Target, large ribosomal subunit protein bL27c: MAHKKGSGSTKNGRDSTSKRLGIKKYGGHLVNPGNIIVRQRGSKFKPGFNVSQGKDYTIFSLVSGIVRFEGSCKKKMKISVYPI

Starting design, a 93-residue minibinder: GPKVKVSNFSDDLQDRIVRELLDISNSVVEEQQKQSGAAARHRERLIDLMMELVGYILDDGDIPEALLDQIEAAAARVPLFESRVNAVLAKLR

Predicted starting complex, target first:
Amino acid sequence: MAHKKGSGSTKNGRDSTSKRLGIKKYGGHLVNPGNIIVRQRGSKFKPGFNVSQGKDYTIFSLVSGIVRFEGSCKKKMKISVYPI
Amino acid sequence: GPKVKVSNFSDDLQDRIVRELLDISNSVVEEQQKQSGAAARHRERLIDLMMELVGYILDDGDIPEALLDQIEAAAARVPLFESRVNAVLAKLR
């Protein structure tokens, strides 16, 4: 991973994982088009079905639906959104 | 506080742990649709904590042992998934 403990200048108090990876929505969350699911600094998560990635690597939904984290290993993690 | 270094674990072990945590999380979400009330709050907390753990592993960060303790305590309140969660935690300890 590009950033280790202290990624970005941080206090000794550990920020939660969602703050560091910037996970804003996780499995089972309902999202709408344009909702941000993950803010990341590199392509740790890749876009799956109905999901796109911006120039800053932010993962966001293209449709209304339910978020699902999918993958077989940490290098093949992707995020999809499935319409309800 | 005391921490577990993710870099001490092989890539293969890290991959298996992340995959199982995601699989458990998906299964907990499916169970959420069947039950409500106080059990729902326990399931939500377990998911939140497991996703925090996934984040540490993906970031090659140092995992606080307090987080593992919190996950174990949360799993005890979600008996259907407790043994699977504890098996994953055992790999980190």
């Amino acid at each position: 991973m590009a950033h280790k403990k202290g990624s970005g200048s941080t206090k000794n108090g550990r920020d939660s994982t969602s703050k560091r990876l910037g996970i804003k929505k996780y499995g089972g969350h309902l999202v709408n088009p344009g909702n941000i699911i993950v803010r990341q600094r590199g392509s740790k998560f890749k876009p799956g079905f109905n999901v796109s990635q911006g120039k800053d690597y932010t993962i966001f939904s293209l449709v209304s639906g339910i978020v699902r984290f999918e993958g077989s290993c940490k290098k093949k993690m992707k995020i999809s959104v499935y319409p309800i | 506080g005391p921490k577990v270094k993710v870099s001490n674990f092989s890539d293969d072990l890290q991959d298996r742990i992340v995959r199982e945590l995601l699989d458990i999380s998906n299964s907990v979400v499916e169970e959420q649709q069947k039950q409500s009330g106080a059990a729902a709050r326990h399931r939500e907390r377990l998911i939140d904590l497991m996703m925090e753990l996934v984040g540490y592993i993906l970031d090659d960060g140092d995992i606080p042992e307090a987080l593992l303790d919190q996950i174990e305590a949360a799993a005890a309140r979600v008996p259907l998934f407790e043994s699977r969660v504890n098996a994953v935690l055992a790999k980190l300890r």

In the starting model, the site comprised target strand residues including Gly28, Arg68, Phe69, Ser72, Cys73 and Met77, together with loop residues Arg20, Leu21, Tyr26, Gly27, Lys44, Phe45 and Lys74. The binder met this mixture of hydrophobic and basic side chains with its first two helices and a loop. All structures and effects on binding described here were computed, not measured in the laboratory. Each mutant was compared with its parent, the best design at that point.

## Mutant 1: Leu22Phe

Binder Leu22, in helix 1, lay against target Phe69 and Met77. The predicted outcome of Leu22Phe was a loss of binding, and the parent was kept. The mutant could not be placed on the target with confidence. Since phenylalanine is also hydrophobic, the difficulty may have been the bulk and rigidity of its ring.

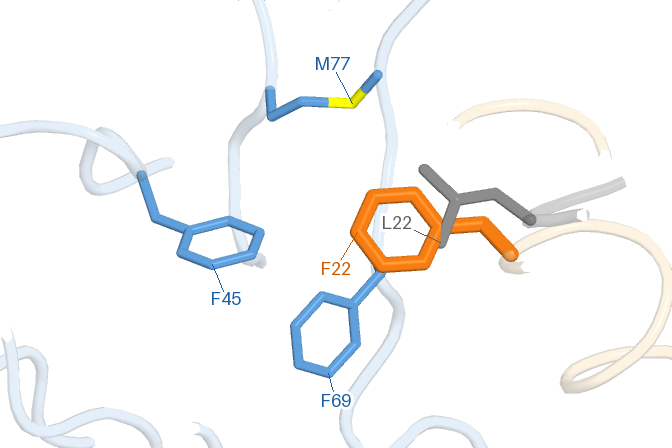
Leu22Phe, with the old side chain in gray, the new one in orange, and target Phe45, Phe69 and Met77 in blue. These views use one predicted model apiece and draw its polar contacts as dashes; the text goes by what most predictions agree on, which may be fewer bonds.

## Mutant 2: Tyr56Phe

Binder Tyr56, in helix 2, rested on target Arg20. In the computational screen, Tyr56Phe was predicted to leave binding about the same, and it was not adopted. Phe56 still met Arg20, although the binder shifted and exchanged some contacts elsewhere. The ring alone appeared sufficient to pack against the arginine.

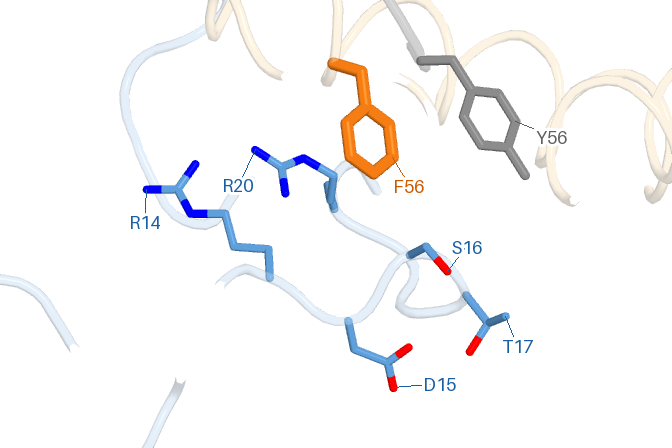
Tyr56Phe near target Arg20 and the stretch from Arg14 to Thr17.

## Mutant 3: Ile57Lys

Binder Ile57, in helix 2, only grazed target Lys74. Following Ile57Lys, the binder was expected to bind more weakly, so the parent stayed. No reliable bound arrangement emerged. Repulsion from Lys74 was one possible cause, and loss of hydrophobic support within the binder was another.

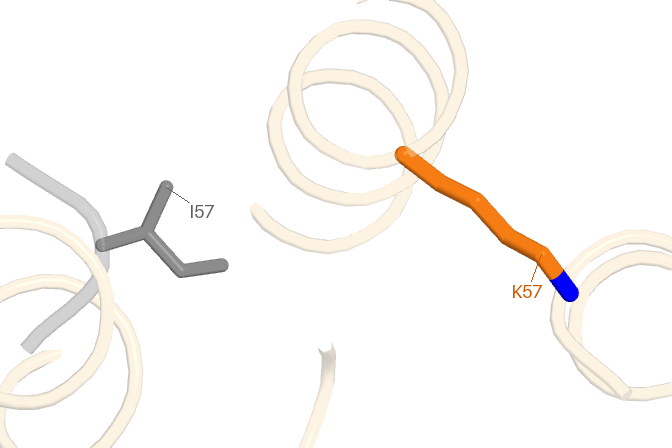
Ile57Lys, superimposed on the parent's pose, with no target residue near enough to be drawn.

## Mutant 4: Met51Arg

Binder Met51, in helix 2, packed against target Tyr26. The modelled complex with the Met51Arg mutant was less tight than the parent's, and the change was dropped. The binder's position was too uncertain to assign new contacts. A charged guanidinium group was probably a poor substitute for nonpolar methionine at this surface.

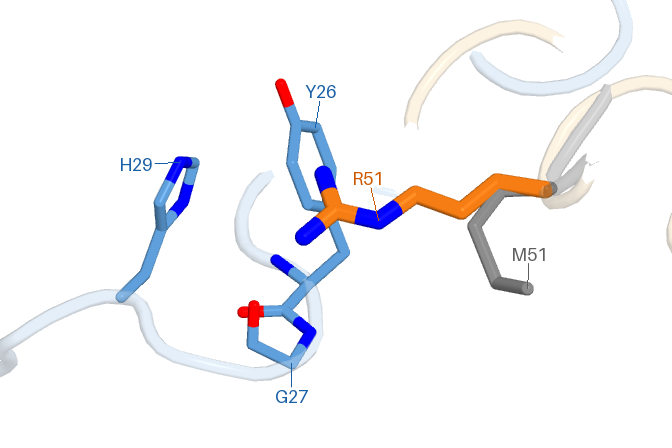
Met51Arg, overlaid on the parent's pose beside target Tyr26, Gly27 and His29.

## Mutant 5: Val29Gly

Binder Val29, in helix 1, sat against target Gly27 and Gly28. Val29Gly left the predicted hold on the target far tighter, and this mutant became the parent. The binder shifted, and the Gly29 backbone formed a hydrogen bond with target His29. Binder Leu22 gained contact with target Phe45 and Glu70, and binder Asn26 with target Phe69, while binder Leu58 left target Leu21. Although glycine usually destabilizes a helix, removing the branched side chain probably let this one settle closer to the target.

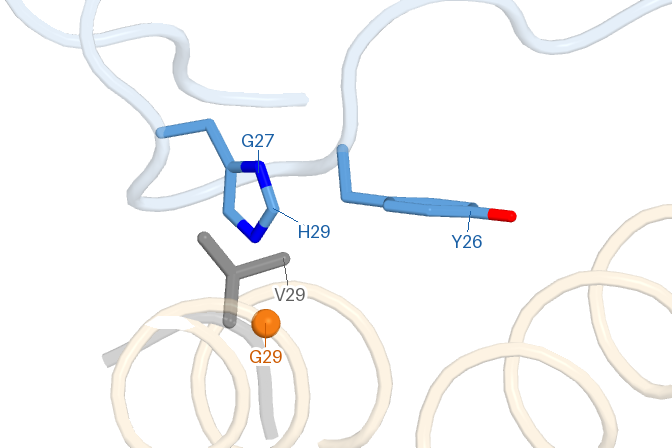
Val29Gly near target Tyr26, Gly27 and His29, with the old binder overlaid on the new pose.

## Mutant 6: Asp15Ser

Binder Asp15, in helix 1, touched target Cys73 and hydrogen-bonded to the backbone of target Lys74. Computed binding after Asp15Ser remained comparable, and the parent was retained. Ser15 preserved both interactions and also packed against Lys74. This suggested that a small hydrogen-bonding side chain was enough, with or without a charge.

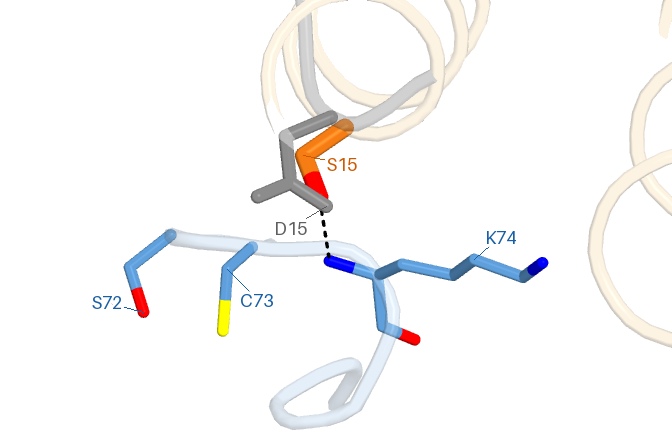
Asp15Ser beside target Ser72, Cys73 and Lys74.

## Mutant 7: Leu22Asn

Binder Leu22 now lay among target Phe45, Phe69, Glu70 and Met77. The outcome of Leu22Asn was a large predicted loss of binding, and leucine was kept. Asn22 reached only Phe69 and Met77. Elsewhere, binder Gln32 lost its hydrogen bond to target His29, and binder Glu44 parted from target Tyr26. With both a polar amide and a larger ring disfavored, this patch seemed to prefer a medium-sized aliphatic side chain.

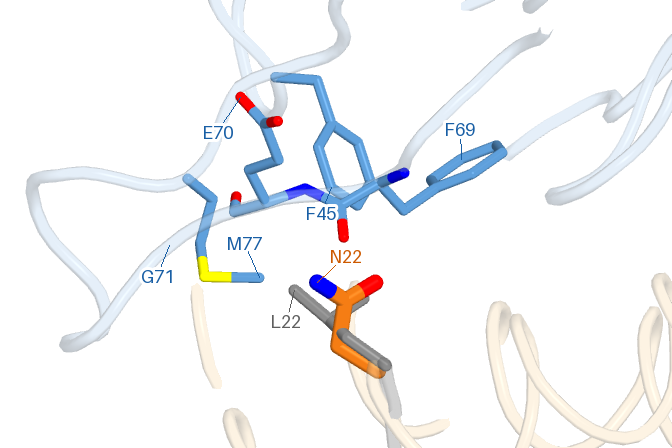
Leu22Asn among target Phe45, Phe69, Glu70, Gly71 and Met77.

## Mutant 8: Ile57Asp

In this parent, binder Ile57 touched target Lys74 and hydrogen-bonded to it through its own backbone. Ile57Asp was predicted to weaken binding greatly and was discarded. The mutant had no dependable placement on the target. Because both charges had now been disfavored, loss of the hydrophobic side chain was a likelier explanation than repulsion from Lys74.

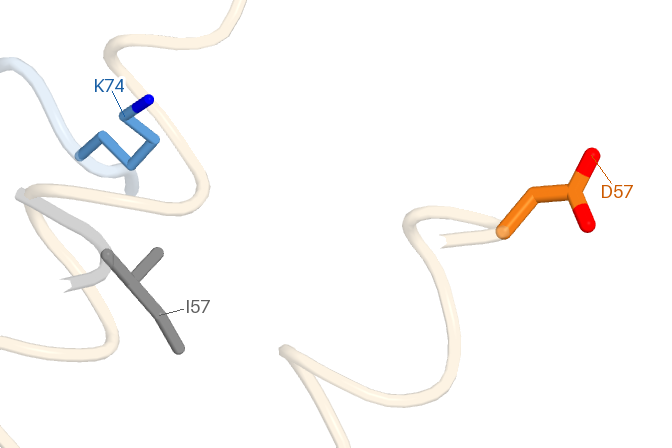
Ile57Asp, superimposed on the parent's pose next to target Lys74.

## Mutant 9: Asp15Tyr

Binder Asp15 held its place against target Cys73 and the Lys74 backbone. Following Asp15Tyr, the binder was predicted to bind far more weakly, and the parent stood. Tyr15 hydrogen-bonded instead to the backbone of target Gly71 and lay on Ser72, Cys73 and Met77. Binder Val18, Arg19 and Leu22 lost their contacts with target Met77, Ser72 and Glu70, respectively. Unlike serine, the large ring apparently made its contacts at the expense of its neighbors along helix 1.

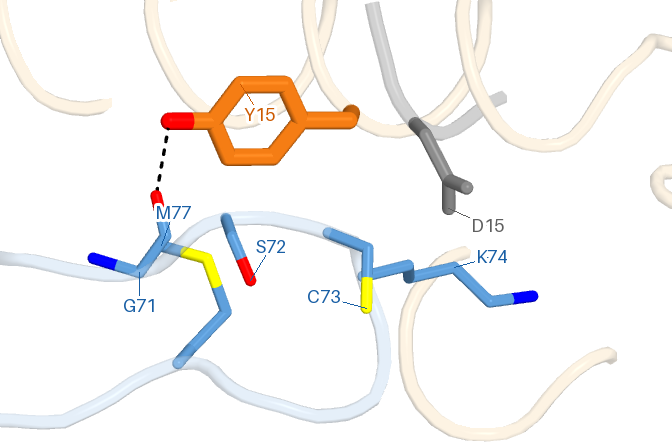
Asp15Tyr with target Gly71 to Lys74 and Met77.

## Mutant 10: Gln14Tyr

Binder Gln14, in helix 1, lay along target Lys74 and hydrogen-bonded to it. The complex with the Gln14Tyr mutant was computed to be much less tight than the parent's, so glutamine stayed. Tyr14 made no persistent target contact, and binder Arg19 came away from target Ser72. The flexible amide could presumably reach the lysine in a way that the stiff ring could not.

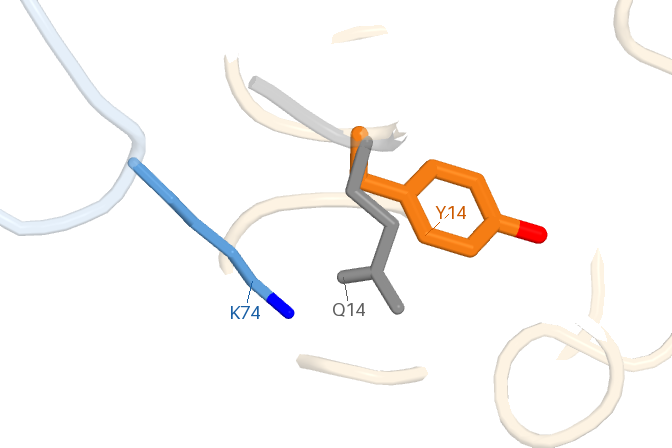
Gln14Tyr beside target Lys74.

## Mutant 11: Leu58Ala

Binder Leu58, in helix 2, contacted target Phe45, Lys74 and Met77. Leu58Ala left the modelled hold on the target tighter and was carried forward. Ala58 touched only Met77, but binder Val18 gained contact with target Lys74, binder Met51 reached target Leu21, and binder Gln33 hydrogen-bonded to target His29. Binder Leu22 lost target Met77, and binder Ile57 gave up its bond and packing with Lys74. The smaller side chain may have relieved crowding while still favoring a helix.

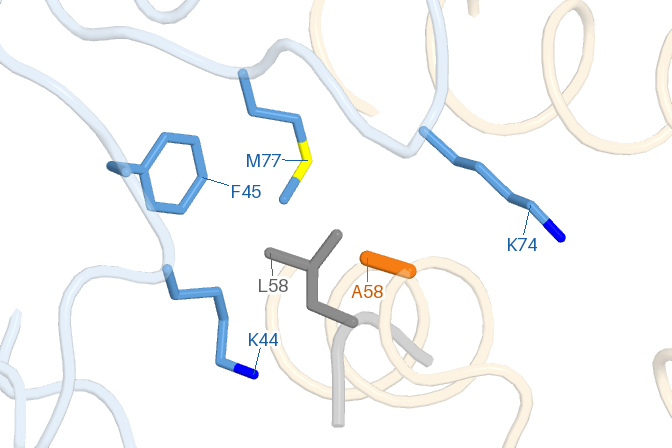
Leu58Ala with target Lys44, Phe45, Lys74 and Met77.

## Mutant 12: Gly29Pro

Binder Gly29 was hydrogen-bonded through its backbone to target His29. Predicted binding after Gly29Pro deteriorated sharply, and glycine was retained. Pro29 had no stable target contact, and the binder shifted, separating its Gln14 from target Lys74 and its Asp15 from target Cys73. Proline probably both distorted the helix and restored bulk where valine had also been unfavorable.

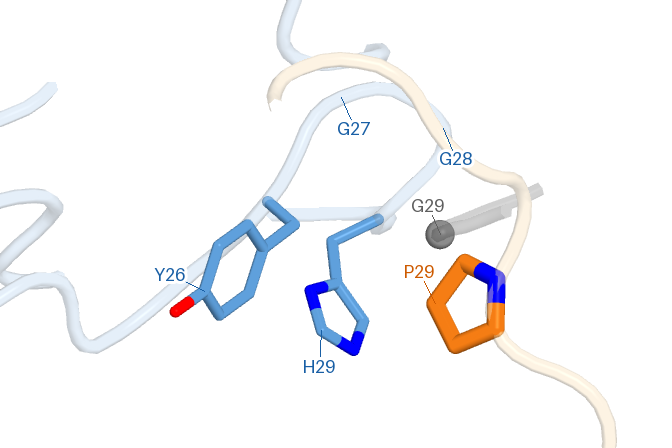
Gly29Pro alongside target Tyr26 to His29.

## Mutant 13: Ile57Gln

Binder Ile57 was again only in marginal contact with target Lys74. The computed outcome of Ile57Gln was a large loss of binding, and the change was set aside. As with lysine and aspartate, no trustworthy complex was obtained. Target contacts did not explain this sensitivity. The isoleucine may instead have supported the binder's own fold, a role that polar residues would fill poorly.

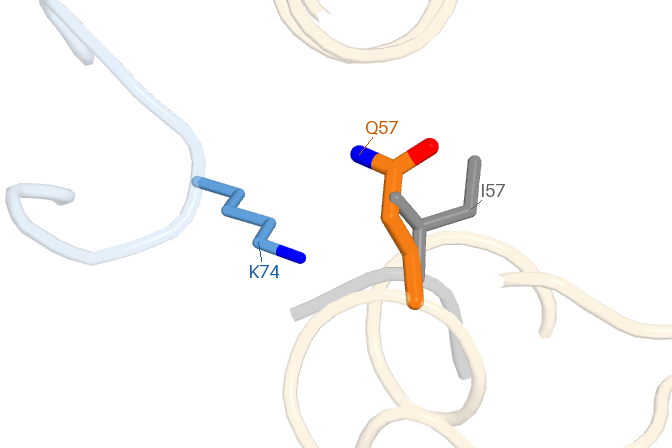
Ile57Gln, overlaid on the parent's pose near target Lys74.

## Mutant 14: Gly55Leu

Binder Gly55, in helix 2, scarcely reached target Lys44. Gly55Leu was predicted to strengthen binding, and the mutant became the parent. Leu55 packed against target Leu21 and Lys44, although binder Gln33 lost its hydrogen bond to target His29 and binder Met51 left target Phe45. Leucine likely filled vacant space with nonpolar surface and may also have steadied the helix.

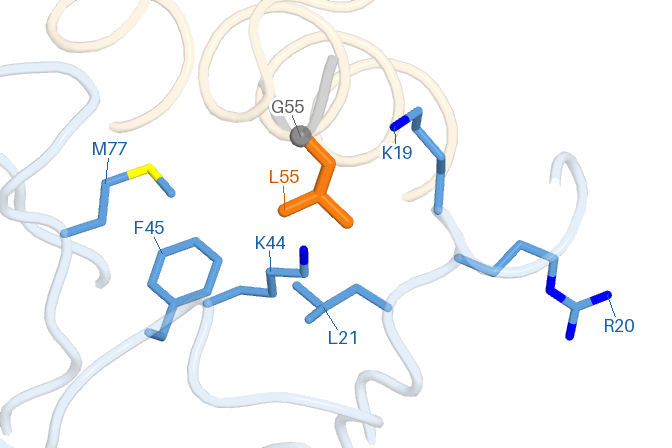
Gly55Leu among target Lys19, Arg20, Leu21, Lys44, Phe45 and Met77.

## Mutant 15: Asp59Pro

Binder Asp59, at the end of helix 2, formed a salt bridge with target Lys44. Following Asp59Pro, the binder was expected to bind about as strongly as before, and the parent was kept. Pro59 made no lasting contact with the target. The salt bridge therefore seemed to contribute little, and proline was perhaps tolerated because the helix ended here.

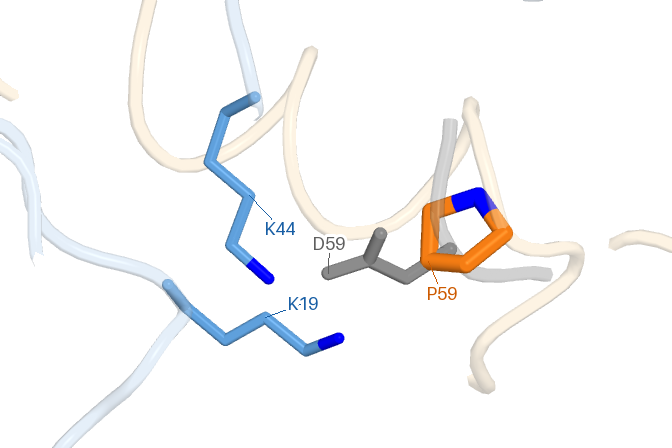
Asp59Pro near target Lys19 and Lys44.

## Mutant 16: Asp60Gly

Binder Asp60, in the loop after helix 2, formed a salt bridge with target Lys74. The modelled complex with the Asp60Gly mutant was about as tight as the parent's, and the change was not taken up. Gly60 did not engage the target steadily, and binder Leu55 lost target Leu21. However, Lys74 gained a salt bridge with binder Asp11 and packing with binder Ala58, which may have compensated.

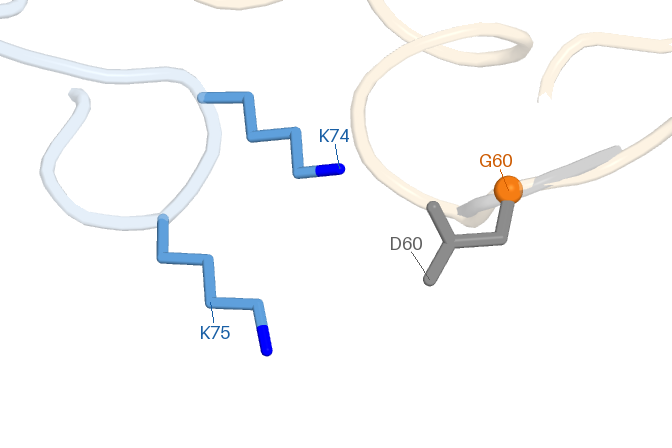
Asp60Gly beside target Lys74 and Lys75.

## Mutant 17: Asp59Thr

Binder Asp59 was still paired with target Lys44 in the parent. Asp59Thr left the predicted hold on the target much as it was, so aspartate remained. Thr59 packed against Lys44 in place of the salt bridge. As with proline, the result implied that this position did not need a negative charge.

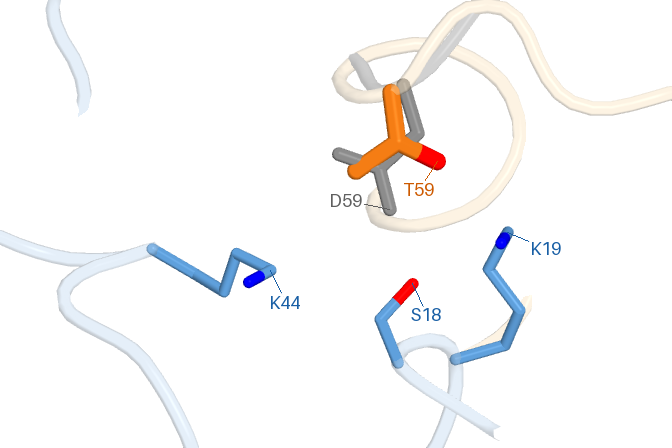
Asp59Thr with target Ser18, Lys19 and Lys44.

## Mutant 18: Asn26Trp

Binder Asn26, in helix 1, lay against target Arg68 and Phe69 and hydrogen-bonded to the Phe69 backbone. Computed binding after Asn26Trp deteriorated greatly, and the parent was kept. Trp26 touched target Ile66 and Arg68 but made no bond to Phe69. The backbone hydrogen bonds from binder Gly29 to target His29 and from binder Glu30 to target Gly27 also disappeared. The bulky indole probably pushed this part of the helix away from the target.

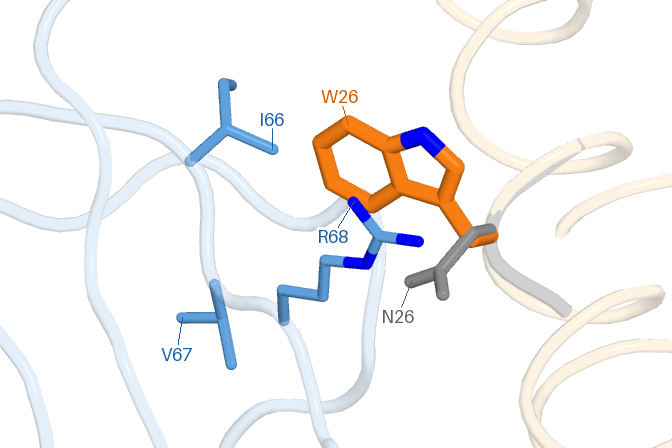
Asn26Trp near target Ile66, Val67 and Arg68, with the old binder superimposed on the new pose.

## Final design and target preferences

The best design overall was Val29Gly/Gly55Leu/Leu58Ala, which had a confidently modelled interface and was predicted to bind far better than the starting design.

Final sequence: GPKVKVSNFSDDLQDRIVRELLDISNSVGEEQQKQSGAAARHRERLIDLMMELVLYIADDGDIPEALLDQIEAAAARVPLFESRVNAVLAKLR

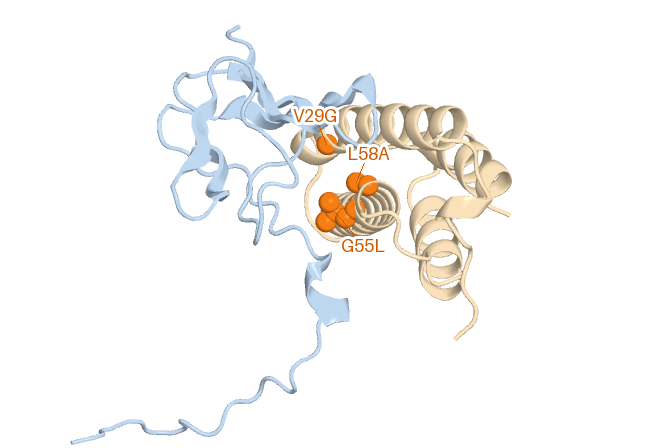
The final complex, with the target in pale blue, the binder in pale orange, and the side chains that differ from the start as orange spheres.

The predictions favored a close fit of binder helix 1 along the target. This meant a flexible amide at position 14 for target Lys74, a small hydrogen-bonding residue at 15 for the Lys74 backbone, leucine at 22 against target Phe45 and Phe69, and asparagine at 26 for the Phe69 backbone. Glycine was preferred at 29, where the binder's backbone met target His29. On helix 2, the predictions favored methionine at 51 against target Leu21, Ile23 and Phe69, leucine at 55 against target Leu21 and Lys44, and the smaller alanine at 58. Isoleucine was preferred at 57 despite its minimal contact with the target.

The changes that the models argued against were aromatic rings at binder positions 14, 15, 22 and 26, valine or proline at 29, and polar or charged replacements at 22, 51 and 57. The hydroxyl of binder Tyr56 and the salt bridges of binder Asp59 and Asp60 could each be removed singly with little predicted effect.